A binder for this site on the acyl carrier protein from an unclassified Flavobacterium had to cover a helical patch of methionine, leucine and valine while also accommodating the acidic and polar groups around it. The starting binder was an antibody Fv. Structures and binding changes alike came from a computational model, and none was measured.

Target: MDKAEFIEKVKEQFLDPVDDLGFDDNFRDFGSYDSLTGMTIMVMIKDEFGYDITEADYRNQKTIQQLFDLVTSRTA

Starting design: VH: QVQLVQSGPEVKKPGTSMKISCKASGFTNDHYLIQWVRQARGQRLEWIGWIHIRKGYTNYAQKFQERVTITRDMSTSTAYMELSSLRSEDTAVYYCAALEDLDIGLEYWGQGTLVTVSS VL: DIQMTQSPSSLSASVGDRVTITCRASQSISNKVNWYQQKPGRAPKLLIYATSNLQSGVPSRFSGSGSGTDFTLTISSLQPEDFATYYCQQITWSQLTFGQGTKLEIK

Numbering runs sequentially along each chain. HC and LC mark the antibody's heavy and light chains, and unmarked residues belong to the target. Each trial was compared with the parent sequence, the best design up to that point.

The first trial combined HC His31Arg + Tyr57Ile + Asp101Asn with LC Thr92Trp. The original residues touched, respectively, Leu15, Asp34 and Leu36; Gln13, Thr40 and Val43; Ser35; and Glu55. Predicted binding was far worse than the parent's. Despite a salt bridge from HC Arg31 to Asp16, the pose shifted, HC Ile57 kept only Val43, and LC Trp93 lost Met39 and Val43. Reduced hydrophobic cover may have been the cost.

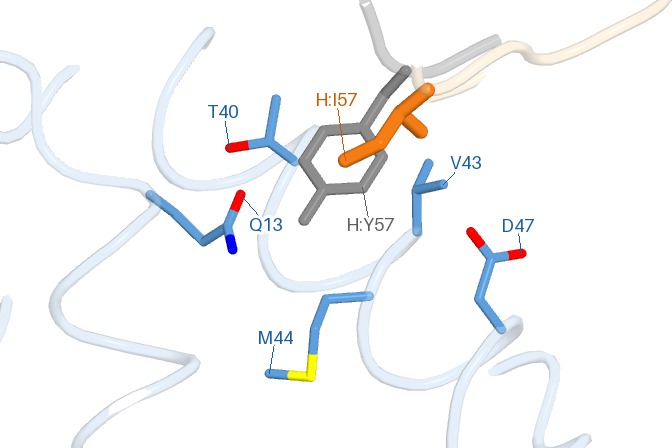
HC Tyr57Ile near Gln13, Thr40 and Val43, with the old side chain gray, the new one orange and target residues blue. These views use one predicted model apiece and draw its polar contacts as dashes; the text goes by what most predictions agree on, which may be fewer bonds.

Next came HC Glu100Phe with LC Trp93Tyr. The glutamate grazed Leu36, while the tryptophan lay against Met39, Met42, Val43 and Lys46 and bonded to the Ile53 backbone. There was reason to expect neither stronger nor weaker binding. HC Phe100 remained peripheral and LC Tyr93 met Met42 and Glu55, suggesting that a smaller aromatic could serve here.

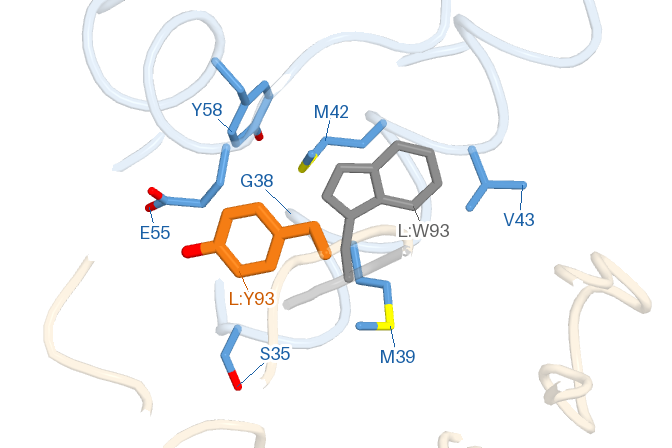
LC Trp93Tyr near Met39, Met42, Val43 and Glu55.

HC Lys55Asn was paired with LC Ile29Val. The lysine, in CDR-H2, touched Gln13 and bonded to the Glu12 backbone; the isoleucine had no stable contact. The pair made modelled binding stronger and was carried forward. HC Asn55 hydrogen-bonded to Gln13, HC Arg54 gained the Phe14 backbone, and HC Tyr57 traded Gln13 for Met44 and Asp47. The short amide may have let the loop settle, although LC Val29, still out of contact, could have contributed.

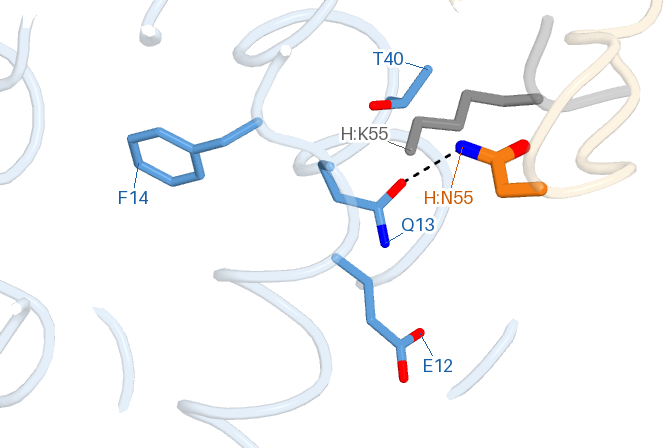
HC Lys55Asn near Glu12, Gln13 and Phe14.

HC Leu102Ile altered a CDR-H3 residue that rested on Ser35 and Met39 and bonded to Ser35 through its backbone. It rendered the binder neither more nor less potent in the prediction. Isoleucine preserved these contacts, so side-chain branching apparently mattered little.

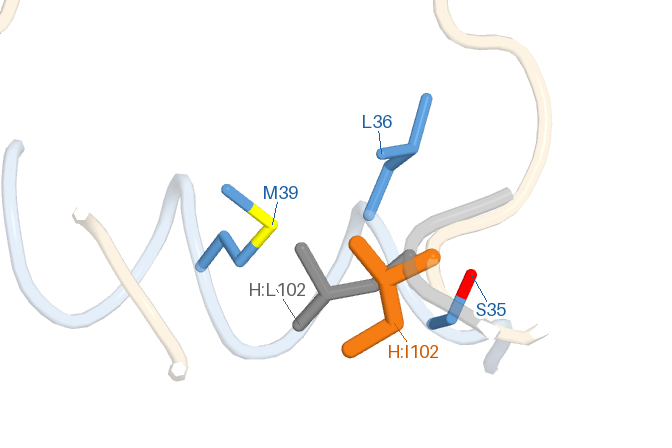
HC Leu102Ile beside Ser35, Leu36 and Met39.

In HC Asn29Arg + His31Arg + Arg54Lys + Asp101Ser, the old residues respectively brushed Leu15, engaged Leu15, Asp34 and Leu36, held the Phe14 and Leu15 backbone, and bonded to Ser35. Computed binding fell below the parent's. The new arginines formed salt bridges to Asp16 and Asp34, and HC Ser101 retained Ser35, but HC Lys54 found no lasting partner. Losing the backbone bonds possibly outweighed the added charge pairs.

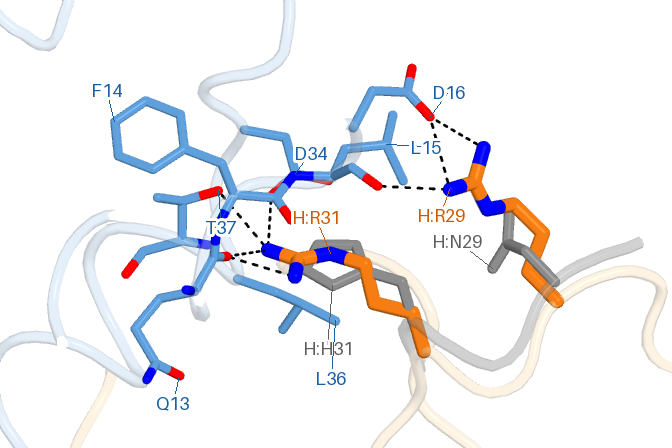
HC His31Arg + Asn29Arg near Leu15, Asp16 and Asp34.

HC His52Lys + Tyr57Phe replaced a ring on Thr40 and another across Val43, Met44 and Asp47. Much weaker binding was to be expected. HC Lys52 hydrogen-bonded to Gln13 and Thr40, while HC Phe57 touched Gln13 and Met44, leaving Val43 and Asp47. Burying a charge or removing the hydroxyl could each have been responsible.

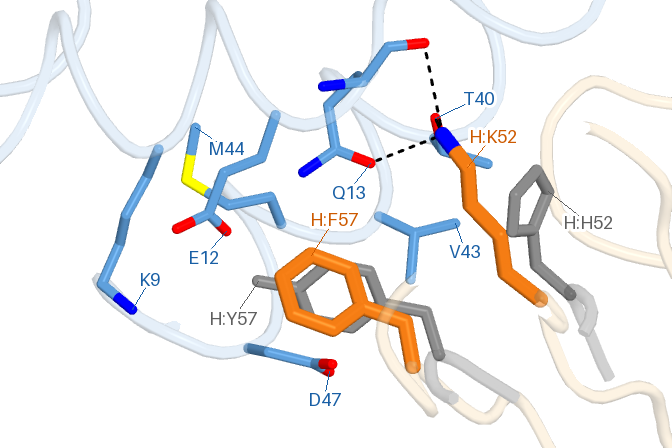
HC Tyr57Phe + His52Lys near Gln13, Thr40, Val43 and Met44.

HC Arg54Tyr, on its own, exchanged the side chain bonded to the Phe14 and Leu15 backbone. The edit made predicted binding weaker. Tyrosine only skimmed that loop, probably because it could not match arginine's reach and multiple hydrogen-bond donors.

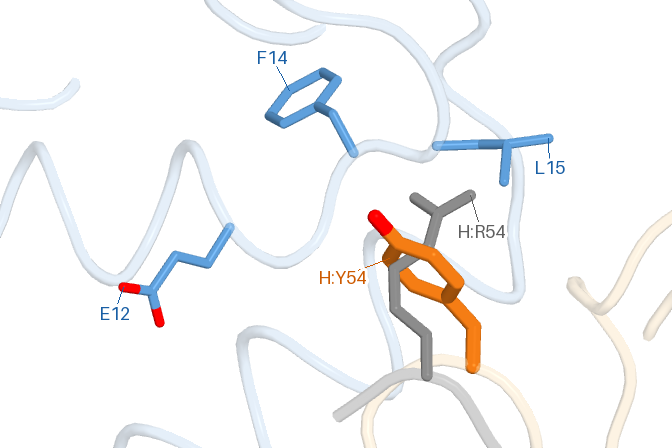
HC Arg54Tyr beside Glu12, Phe14 and Leu15.

HC Trp50Gln + Arg54Tyr + Asn59Tyr + Asp101Leu changed, in order, packing on Met39 and Val43, the loop backbone bonds, a faint Lys46 contact and the Ser35 bond. The set rendered the binder far less potent in the model. No reliable pose emerged, so new contacts could not be read; removing tryptophan from the hydrophobic patch may have compounded the arginine's loss.

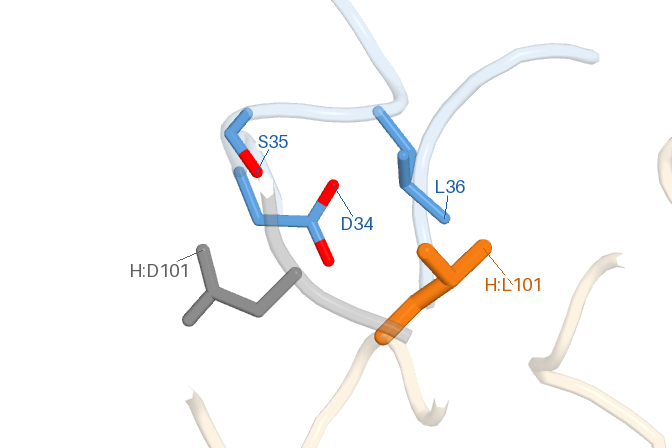
HC Asp101Leu, laid onto the parent's pose, near Asp34, Ser35 and Leu36.

Another trial joined HC Asn29Ile + Leu33Thr + Arg54Ile to LC Trp93Val. The asparagine hardly reached Leu15, the leucine covered Leu36 and Met39, the arginine held the loop backbone, and the tryptophan spanned Met39, Met42 and Val43. Predicted binding was worse than the parent's. HC Ile29 gained packing on Leu15, but HC Thr33 lost Leu36, LC Val93 lost Val43 and HC Ile54 disengaged. The smaller side chains seemingly fell short.

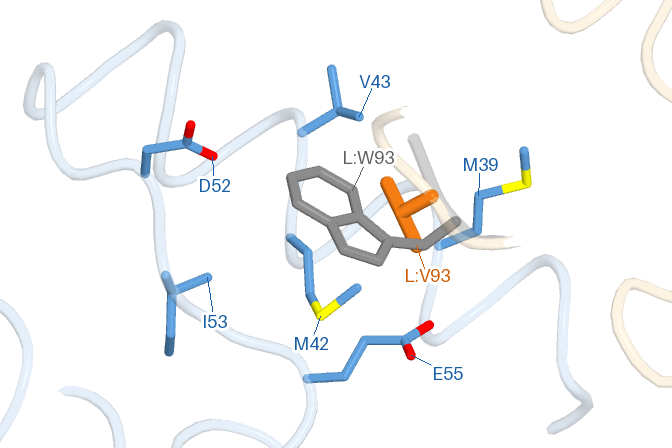
LC Trp93Val near Met39, Met42 and Val43.

HC Asp101Ala removed the carboxylate bonded to Ser35. The model gave reason to expect about the same binding. Alanine merely brushed Ser35 and Leu36, implying that this hydrogen bond brought little net benefit.

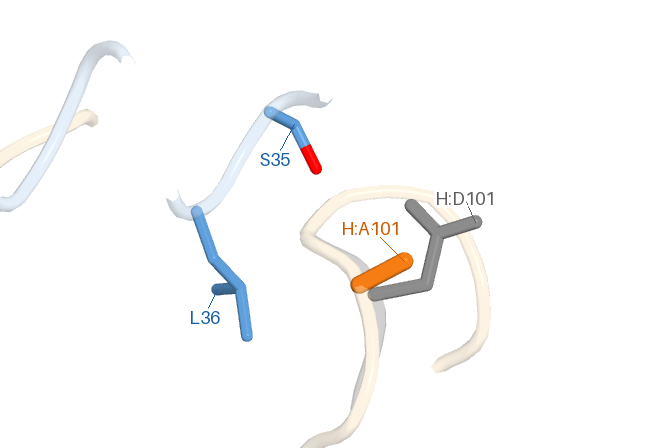
HC Asp101Ala beside Ser35 and Leu36.

HC Tyr57Gln + Asp101Gly + Asp103Pro accompanied LC Trp93Leu. The tyrosine lay on Val43, Met44 and Asp47, both aspartates met Ser35 (the second only faintly), and the tryptophan covered both methionines and Val43. These edits made computed binding far weaker. HC Gln57 reached Thr40 and Val43, and LC Leu93 only Glu55, while HC Leu33 and HC Leu102 both left Met39. Glycine and proline may have reshaped CDR-H3, further exposing the patch.

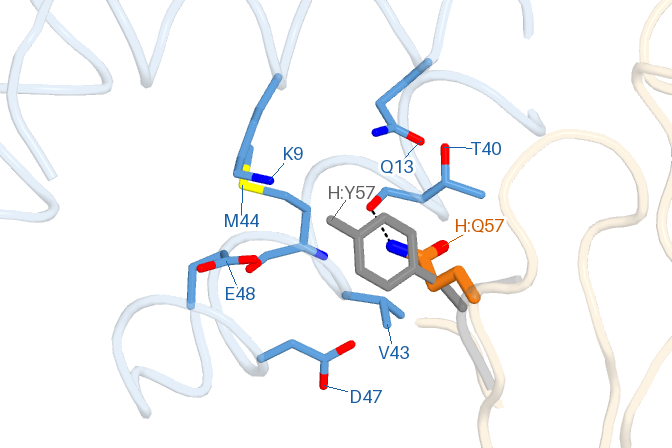
HC Tyr57Gln near Thr40, Val43, Met44 and Asp47.

In HC Tyr32His + Leu33Gln + Asn59Ser + Leu99Arg, only HC Leu33 had made firm contact, with Leu36 and Met39; the others grazed Leu36 or Lys46. The combination left the binder predicted to be much less potent. It could not be placed with confidence, perhaps because polar and charged groups had replaced leucines facing a nonpolar surface.

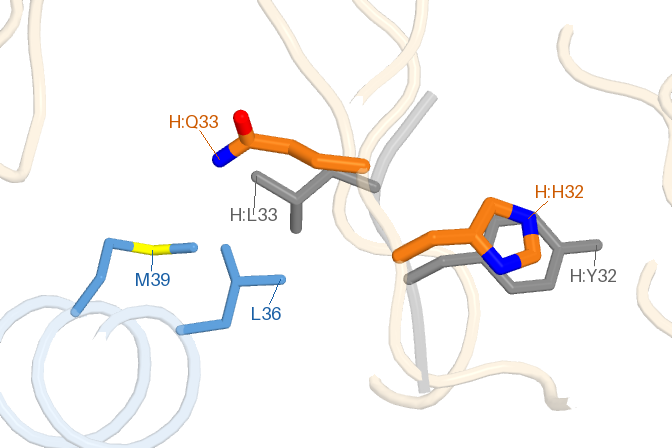
HC Leu33Gln + Tyr32His near Leu36 and Met39.

HC His31Val + His52Thr + Tyr57Asn + Asp103Asn replaced three rings, which had covered Leu15 and Leu36, Thr40, and Val43 and Met44, plus an aspartate near Ser35. Modelled binding was far poorer than the parent's. The pose was too uncertain to interpret, though shrinking three contact residues plausibly left too little surface.

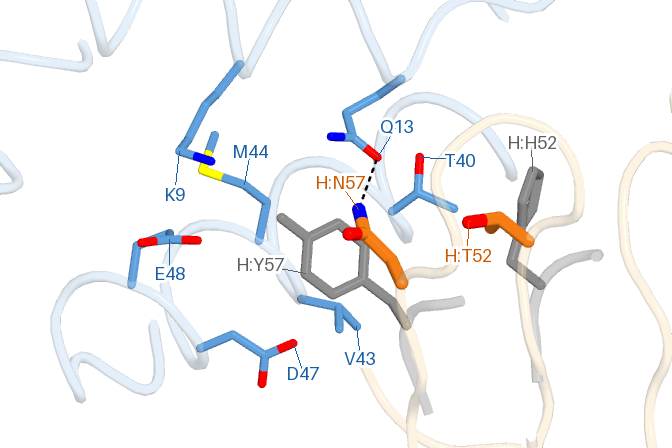
HC Tyr57Asn + His52Thr near Thr40, Val43 and Met44.

LC Ser94Leu changed a CDR-L3 residue with no consistent target contact. There was reason to expect stronger binding, and the edit entered the parent sequence. Leucine settled on Met39, Met42 and Val43, taking over Met39 and Val43 from LC Trp93. Its nonpolar side chain likely suited this patch better than a small hydroxyl.

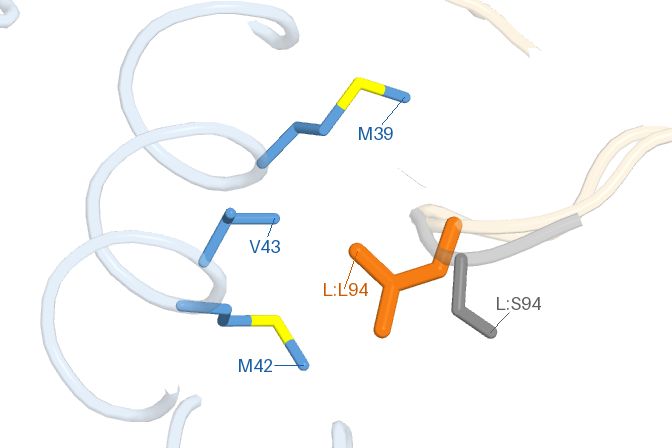
LC Ser94Leu beside Met39, Met42 and Val43.

HC His31Tyr + His52Phe came with LC Thr51Ala + Thr92Phe. The first histidine touched Leu15, Asp34 and Leu36, the second Thr40, and neither threonine held a steady contact. Together they made predicted binding stronger, and all were retained. HC Tyr31 stretched over Gln13, Phe14, Leu15 and Leu36, bonding to Thr37 and the Gln13 backbone. HC Phe52 covered Leu36 and Thr40, LC Phe92 met Glu55 and Arg59, and LC Ala51 stayed clear. HC Tyr57 also gained a bond to Glu48. Broader aromatic packing probably outweighed two lost Ser35 bonds and the approach of HC Asp101 and HC Asp103 to the like-charged Asp34, though no edit was isolated.

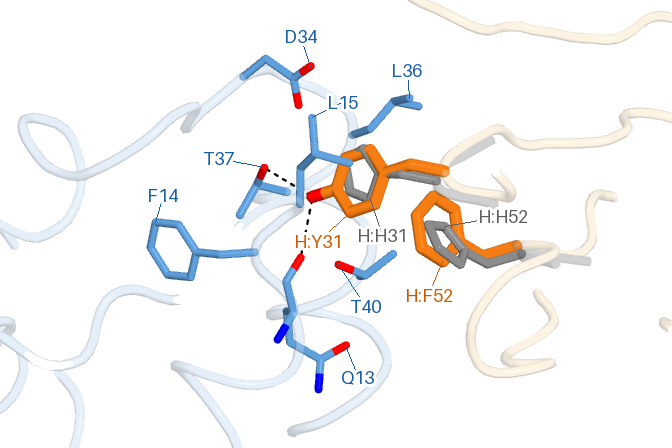
HC His31Tyr + His52Phe near Phe14, Leu15, Leu36, Thr37 and Thr40.

HC Arg54Lys + Tyr57Arg exchanged the arginine on the loop backbone and the tyrosine contacting Val43, Met44, Asp47 and Glu48. This rendered the binder less potent by the model's estimate. HC Arg57 kept the hydrophobic contacts and formed salt bridges with both acids, but HC Lys54 scarcely reached the loop. Again, charge pairs apparently failed to replace the backbone bonds.

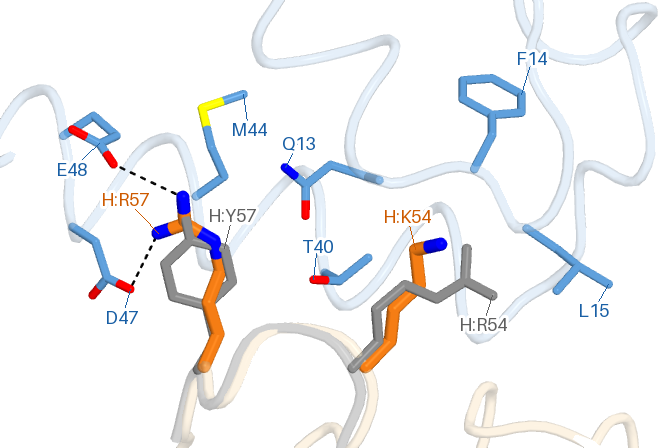
HC Tyr57Arg + Arg54Lys near Phe14, Leu15, Asp47 and Glu48.

The best design carried HC His31Tyr + His52Phe + Lys55Asn and LC Ile29Val + Thr51Ala + Thr92Phe + Ser94Leu. It had a confidently modelled interface and was predicted to bind far better than the start.

Final design: VH: QVQLVQSGPEVKKPGTSMKISCKASGFTNDYYLIQWVRQARGQRLEWIGWIFIRNGYTNYAQKFQERVTITRDMSTSTAYMELSSLRSEDTAVYYCAALEDLDIGLEYWGQGTLVTVSS VL: DIQMTQSPSSLSASVGDRVTITCRASQSVSNKVNWYQQKPGRAPKLLIYAASNLQSGVPSRFSGSGSGTDFTLTISSLQPEDFATYYCQQIFWLQLTFGQGTKLEIK

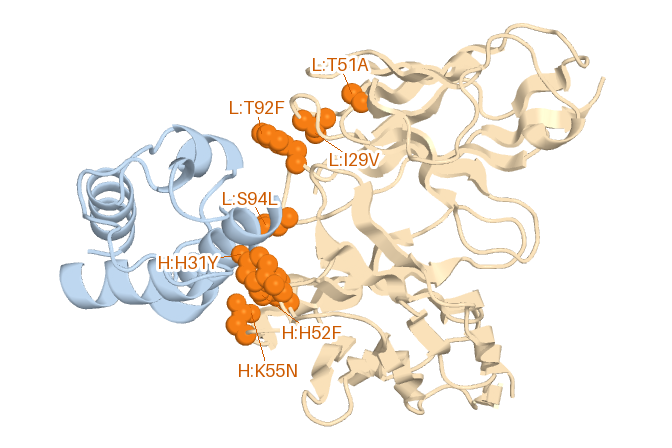
The whole final complex, with the target pale blue, the binder pale orange and side chains differing from the start as orange spheres.

For this target, the predictions favored broad hydrophobic cover edged with well-placed hydrogen bonds. The best design set aromatics at HC 31, 50, 52 and 57 and leucines at HC 33, HC 102 and LC 94 over the surface from Leu15 and Leu36 to Met44, with aromatics at LC 92 and 93 beside Glu55. Its polar anchors were HC Arg54 on the Phe14 and Leu15 backbone and HC Asn55 on Gln13, while HC 101 had tolerated alanine and HC 102 isoleucine. The predictions argued against replacing HC Arg54 and, less directly because those edits came in groups, against replacing HC Tyr57, putting small or polar residues where large ones covered the patch, or giving up established contacts for salt bridges at the acidic rim.